Designing a minibinder against the ribosomal subunit interface protein

A lone tyrosine marks the site considered here on the ribosomal subunit interface protein. It shares a helical surface with several hydrophobic side chains, along with lysines and acidic residues. Every structure and binding effect described below is computed, and none has been measured.

The target's sequence is: MDVKIQTVHFESDEKLIEFVRKKLDKLNTFHDRITKVDVFLKLDNVVHTLKDKIVELRVHVPKRDFFVKASSKSFEESFDNAYLSLINQLKRQKEKQAA

The starting design, an 80-residue minibinder, is: SPEQAAFLRFLLDDVADIHEARIPELEGASNEEIQEFIDRYRGQQEQFIAGADPEENRPILESAQRRFDRTVARLRALMN

Predicted starting complex, target first:
Amino acid sequence: MDVKIQTVHFESDEKLIEFVRKKLDKLNTFHDRITKVDVFLKLDNVVHTLKDKIVELRVHVPKRDFFVKASSKSFEESFDNAYLSLINQLKRQKEKQAA
Amino acid sequence: SPEQAAFLRFLLDDVADIHEARIPELEGASNEEIQEFIDRYRGQQEQFIAGADPEENRPILESAQRRFDRTVARLRALMN
């Protein structure tokens, strides 16, 4: 699984990057069809927005891509919310294939 | 299936781990903020449980409920 992390409008720290990589590595142990994950960490340009830390995930599996997005007061919270949304979509896809 | 059950356990453990790790961020938060956090945790957990056979997954679901209840107790201790 190839993971690409990009930051927009801010300088990330290694702890945030490691947090993201660890979570995605754990997911890969349960979903081995994921070929690539693009992670976009964005700071919203809107002044006085409390939920200005945006995370977008683009997840590539054979024949299909998934896209999820979340924003909150911190990148870690936004990532967790986007990550959980992604997991729900992957779970629903597996259920359809197993039916 | 054993694979589906293992995946459900992974998901529910991850939801619990995420919310437990964020409890320190709620120290000093308002009661409304703490309640909103509790409601979000409950909702996210329920999304993963939806569609799961409750008889097939009872130990996993009971474990997730115990972790949720413990976290709620910790958070209520932070409320004024």
């Amino acid at each position: 699984m190839d993971v690409k992390i990009q930051t927009v409008h801010f300088e990330s720290d290694e702890k945030l990057i490691e947090f993201v990589r660890k979570k995605l590595d754990k997911l890969n142990t349960f979903h081995d069809r994921i070929t690539k994950v693009d992670v976009f960490l964005k700071l919203d340009n809107v002044v006085h927005t409390l939920k200005d830390k945006i995370v977008e995930l683009r997840v590539h599996v054979p024949k299909r891509d998934f896209f999820v997005k979340a924003s909150s007061k911190s990148f870690e919270e936004s990532f967790d919310n986007a990550y959980l949304s992604l997991i729900n979509q992957l779970k629903r896809q597996k259920e359809k294939q197993a039916a | 299936s054993p694979e589906q059950a293992a995946f459900l356990r992974f998901l529910l453990d991850d939801v619990a781990d995420i919310h437990e790790a964020r409890i320190p961020e709620l120290e000093g938060a308002s009661n409304e903020e703490i309640q909103e956090f509790i409601d979000r945790y409950r909702g996210q957990q329920e999304q993963f449980i939806a569609g799961a056979d409750p008889e097939e997954n009872r130990p996993i679901l009971e474990s997730a409920q115990r972790r949720f209840d413990r976290t709620v107790a910790r958070l209520r201790a932070l409320m004024n």

On the binder's first helix, F7 and F10 rest against the target's F30, L11 meets its I87, and D14 hydrogen bonds to the tyrosine, Y83. From the second helix, F48 covers the target's L84, I87 and N88. Each variant carries replacements in the binder and is made from, and compared with, the best design so far, called the reference.

Is F7I favourable or unfavourable for binding? Neither; it is predicted to be neutral. Isoleucine leans on the target's F30 as phenylalanine does, suggesting that this contact does not need an aromatic ring. The starting design remains the reference.

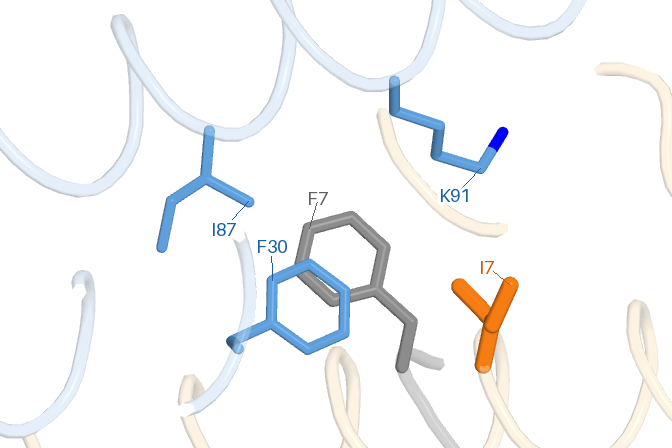
F7I beside the target's F30, I87 and K91, with the old side chain gray, the new one orange and target residues blue. In every panel, a dashed line is a polar contact in that particular model; the description keeps to bonds found in a majority of the models.

Would I18F+E33Q bind the target any differently from the reference? Yes, more weakly in the prediction, and the pair is dropped. In the reference, I18 lies against the target's D80 and L84, while E33, on the second helix, has no regular partner. The variant cannot be placed reliably, so neither replacement can be singled out.

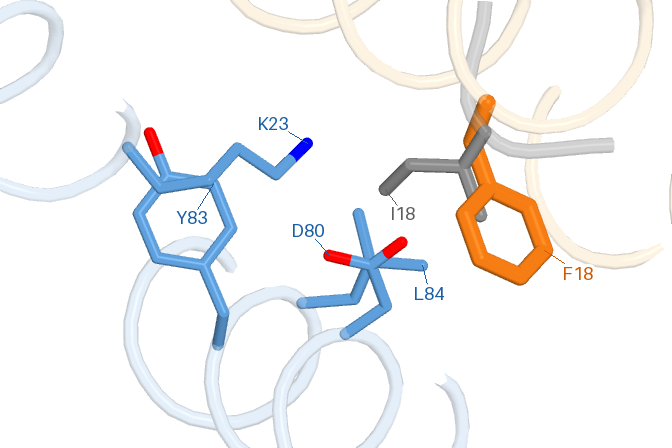
I18F with the target's K23, D80, Y83 and L84.

What effect does F7Q+V15F have on how well the binder recognises the target? Predicted recognition suffers, and the reference stays. F7 gives up the ring that meets the target's F30, while V15, which only grazes the target's L84, becomes much larger. Without a dependable model of the complex, either change could be responsible.

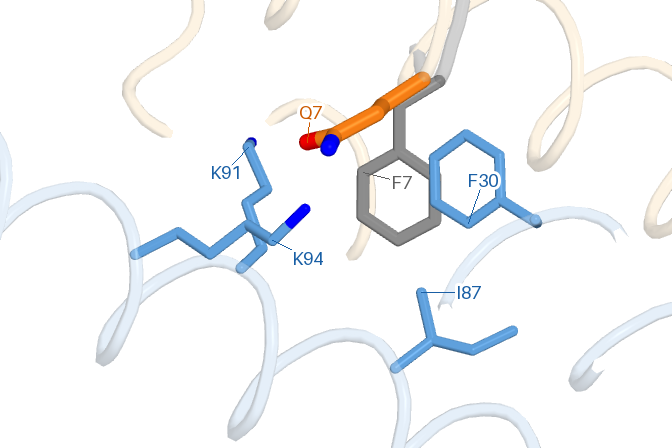
F7Q with the target's F30, I87, K91 and K94.

Where does L11Y+R22A stand relative to the reference? Behind it in predicted binding, so it is set aside. These first-helix positions originally touch the target's I87 and E77, respectively. Tyrosine may crowd the former, and alanine removes a positive charge near the latter, but no clear arrangement emerges to test either idea.

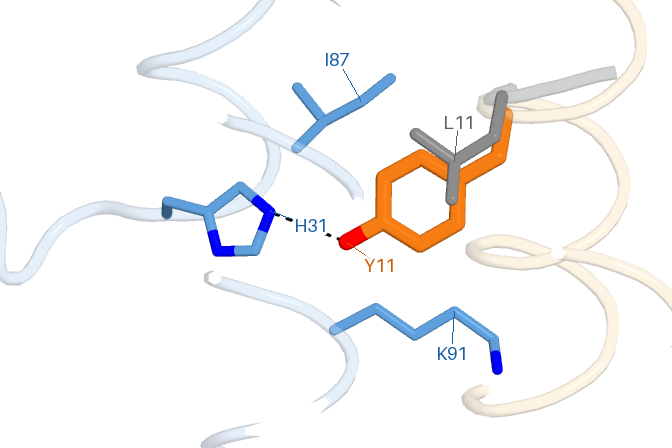
L11Y with the target's H31, I87 and K91.

Does R40H favour binding or disfavour it? It is predicted to disfavour it, and arginine stays. R40, on the second helix, only brushes the target's E77, and the variant's placement is uncertain. So slight a contact does not explain the loss.

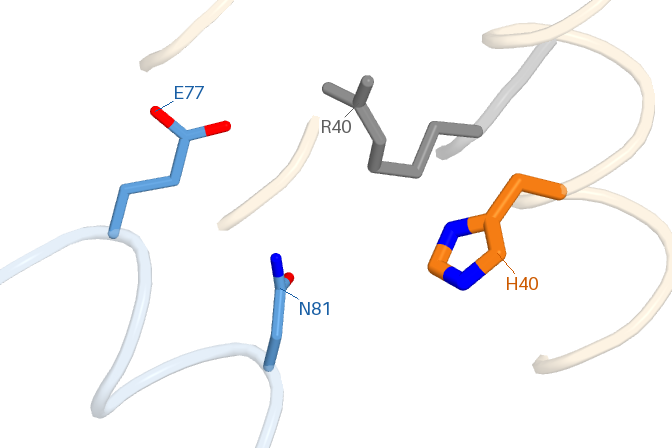
R40H with the target's E77 and N81.

Is L11A favourable or unfavourable for binding? Favourable in the model, and this variant becomes the reference. Leucine presses against the target's I87, whereas alanine hardly reaches it. The binder's F7 and F10 now both meet I87, and F7 also reaches the target's L90, although A50 loses a backbone hydrogen bond to the target's K91. A small side chain here seems to let its neighbours settle onto the hydrophobic surface.

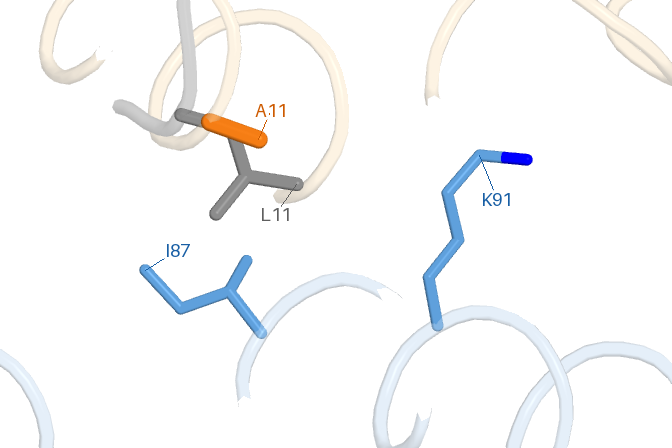
L11A with the target's I87 and K91.

Would A6V make the binder hold the target any differently? No, predicted binding is essentially unchanged, and alanine stays. Valine turns a glancing touch on the target's F30 into a full contact. Elsewhere, the binder's A50 regains its hydrogen bond while F7 loses the target's L90, so gains and losses may cancel.

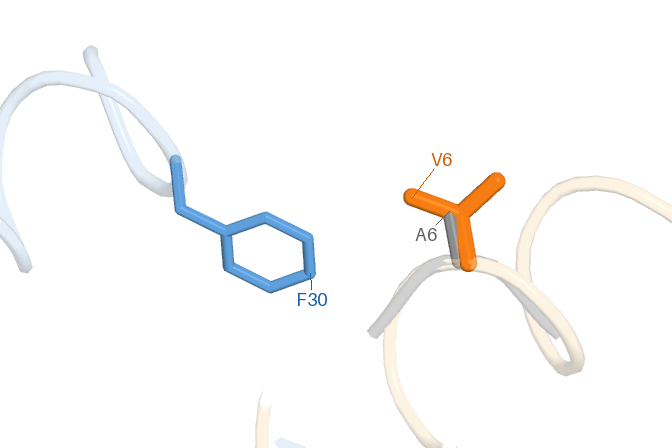
A6V with the target's F30.

How does I18R affect recognition of the target? It looks essentially the same in the model, and isoleucine is retained. Arginine keeps contact with the target's D80 and hydrogen bonds to its backbone, but leaves the target's L84 and brings a positive charge near its K23. The binder's D14 also switches its salt bridge from the target's K26 to K23 and loses its bond to Y83. The polar contacts appear to rearrange without net benefit.

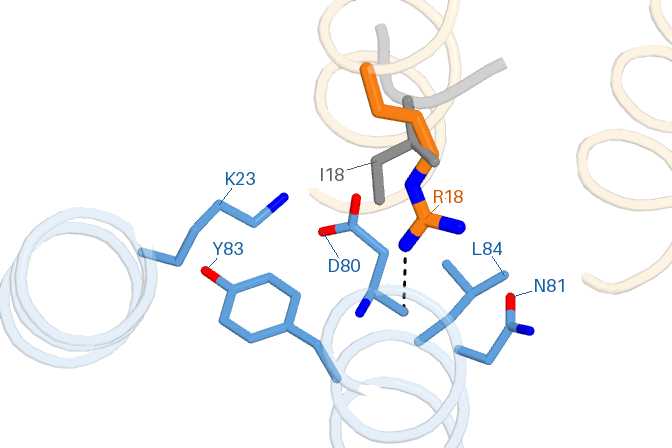
I18R with the target's K23, D80, N81, Y83 and L84.

Where does R22M stand against the reference? Far behind in predicted binding, and it is discarded. In the reference, R22 lies along the target's E77, forms a salt bridge with D80 and hydrogen bonds to the backbone of E76. The variant has no trustworthy placement, but methionine offers neither a charge nor a hydrogen bond donor, a likely handicap beside this acidic patch.

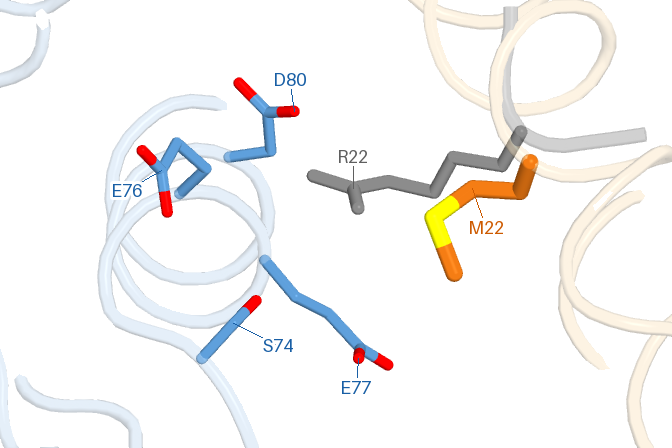
R22M with the target's S74, E76, E77 and D80.

Does V15K favour binding or disfavour it? The prediction strongly disfavours it, so valine remains. In the current reference, V15 sits against the target's L84. The variant finds no convincing fit, plausibly because burying lysine's charge against a hydrophobic side chain is costly.

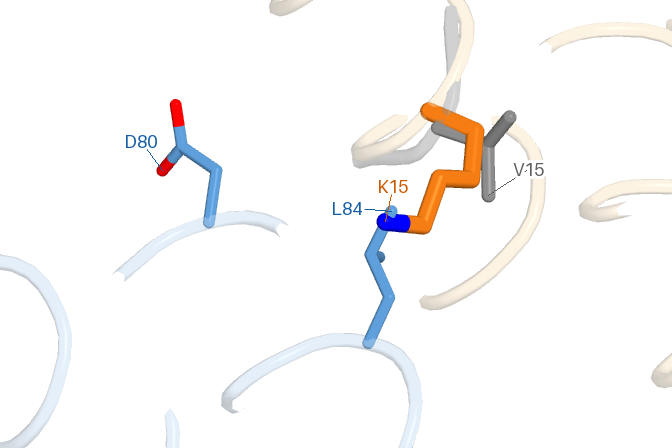
V15K, laid onto the earlier design's pose, with the target's D80 and L84.

Is F7Q by itself favourable or unfavourable? Neither, according to the model, and the reference is unchanged. F7 touches the target's F30, I87, L90 and K91, whereas glutamine meets only K94, and the binder's F10 loses the target's L27. The contacts do not explain this tolerance. It casts suspicion on V15F in the earlier pair, though that variant still carries L11.

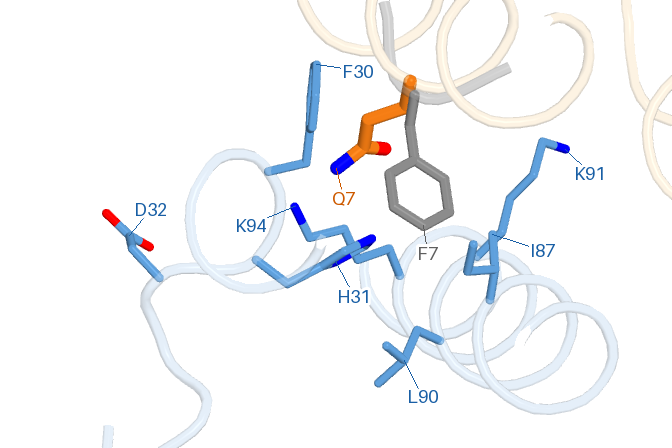
F7Q with target residues including F30, I87, L90, K91 and K94.

Would Q4E+I18D bind any differently from the reference? Yes, it is predicted to bind far more weakly, and both replacements are dropped. Q4 only skims the target's E95 and A98, while I18 rests on its D80 and L84. Each replacement could bring two negative charges together, and aspartate also removes hydrophobic surface. With two changes and no reliable structure, the cause stays open.

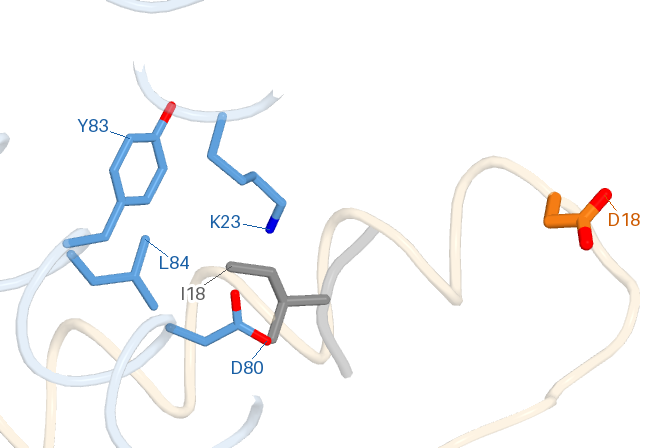
I18D, laid onto the earlier design's pose, with the target's K23, D80, Y83 and L84.

What does F48M do to recognition of the target? Predicted recognition improves greatly, making this the new reference. Methionine keeps the same contacts with the target's L84, I87 and N88, and the same backbone hydrogen bond to K91. The differences lie elsewhere: the binder's F7 adds the target's L27 and K94, and A50 bonds to K91 again. A flexible chain in place of a rigid ring may let the whole binder seat more closely.

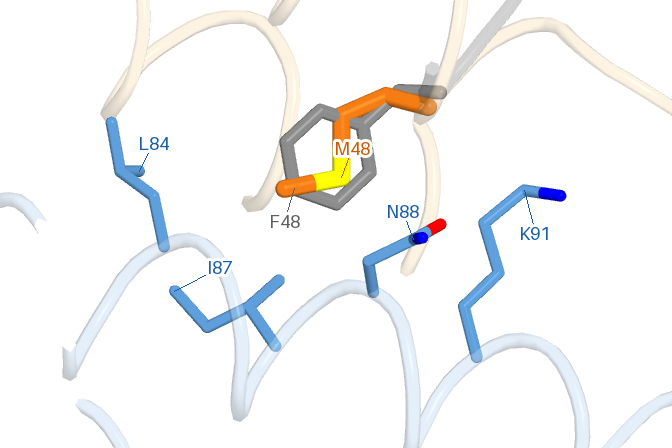
F48M with the target's L84, I87, N88 and K91.

Where does F37Q stand relative to the reference? Ahead in predicted binding, and it is carried forward. Phenylalanine at this second-helix position has no consistent target contact, while glutamine hydrogen bonds to the target's E77. The binder's E36 gains a salt bridge to the target's K51 and Q44 meets its L84, though R22 loses its bridge to D80. A polar side chain probably suits this charged edge better.

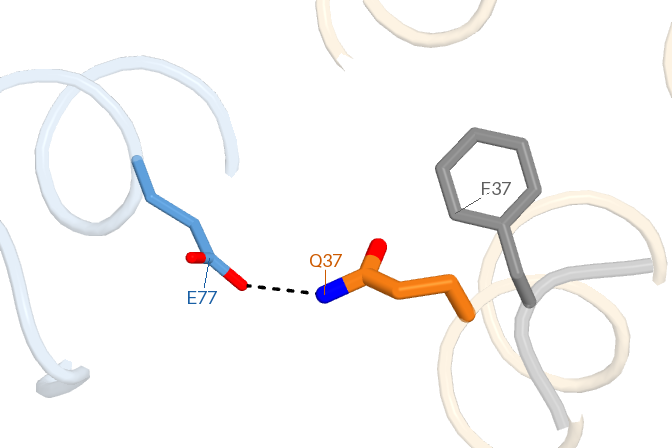
F37Q with the target's E77.

Does L8F favour binding or disfavour it? Neither, it seems from the prediction, so leucine stays. On the first helix, phenylalanine lies against the target's K91, which leucine scarcely reaches. The binder's D17, R22 and R40 gain salt bridges, while R22, Q37 and A50 lose hydrogen bonds, in what appears to be an even trade.

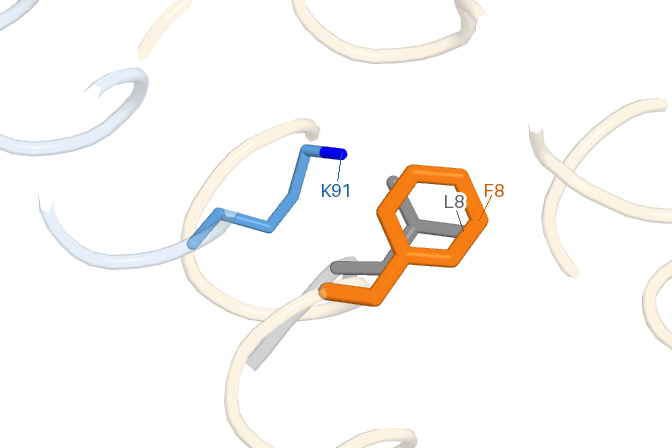
L8F with the target's K91.

Is D14E+Q47E favourable or unfavourable for binding? It is predicted to be favourable, and both replacements enter the reference. E14 keeps aspartate's salt bridge to the target's K26 and its hydrogen bond and contact with Y83, and its longer chain also rests on K26 and I87. On the second helix, Q47 grazes the target's N88, and E47 grazes both N88 and K91. The binder's I18 gains contact with Y83, while A50 loses its hydrogen bond. Position 14 shows the clearer change, but a negative charge near K91 could also help, and no variant separates the two.

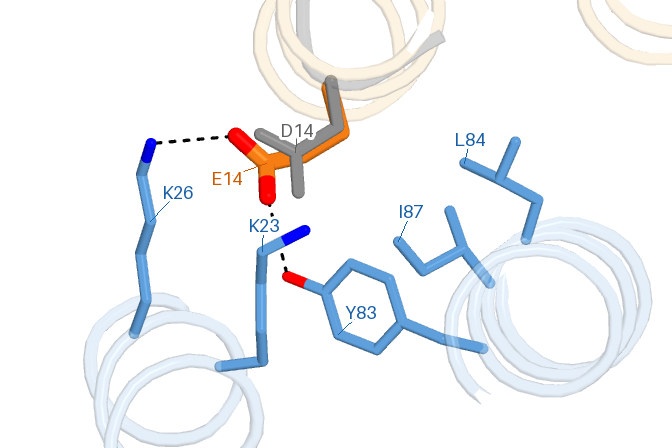
D14E with the target's K23, K26, Y83, L84 and I87.

Would F10Y make the binder hold the target any differently? No, expected binding is much the same, and phenylalanine is kept. Both rings touch the target's K26, L27, F30 and I87. Tyrosine adds a hydrogen bond to the target's Y83, while the binder's E36 loses its salt bridge. A new hydrogen bond often only replaces one made with water, which may be the case here.

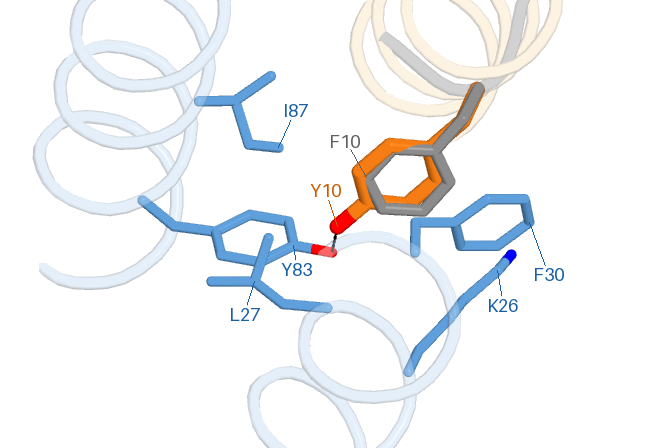
F10Y with the target's K26, L27, F30, Y83 and I87.

The best design overall is L11A+D14E+F37Q+Q47E+F48M. Its interface is modelled with confidence, and it is predicted to bind far better than the starting design.

Its sequence is: SPEQAAFLRFALDEVADIHEARIPELEGASNEEIQEQIDRYRGQQEEMIAGADPEENRPILESAQRRFDRTVARLRALMN

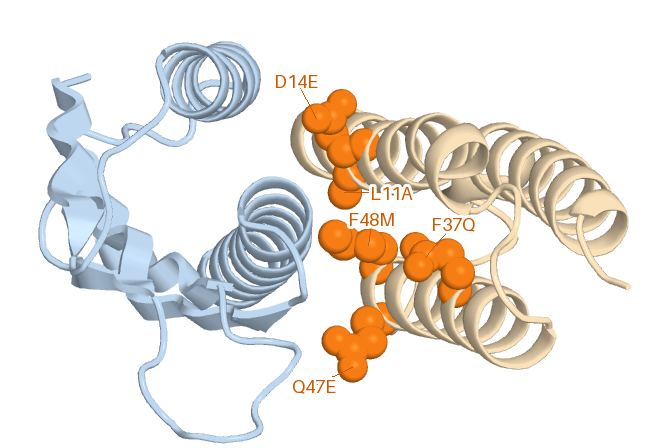
The final complex, with the target pale blue, the binder pale orange and side chains that differ from the start as orange spheres.

The predictions favour a binder that covers the target's hydrophobic L27, F30, L84 and I87 without crowding them. That means a small alanine at binder position 11, a flexible methionine at 48 and a compact hydrophobic residue at 15, with either phenylalanine or tyrosine at 10. F7 makes broad contact but tolerates replacement, and extra bulk at 6 or 8 brings no predicted gain.

Around that centre, the predictions favour matching polar groups: arginine at 22 and glutamine at 37 near the target's acidic patch, and glutamate at 14, tested only with E47, facing the target's K26 and Y83. Position 18 accepts isoleucine or arginine. The models argue against lysine at 15, methionine at 22 and histidine at 40. They also suggest avoiding aromatic rings at 11, 15 and 18 and an acid at 18, though that evidence comes only from paired replacements.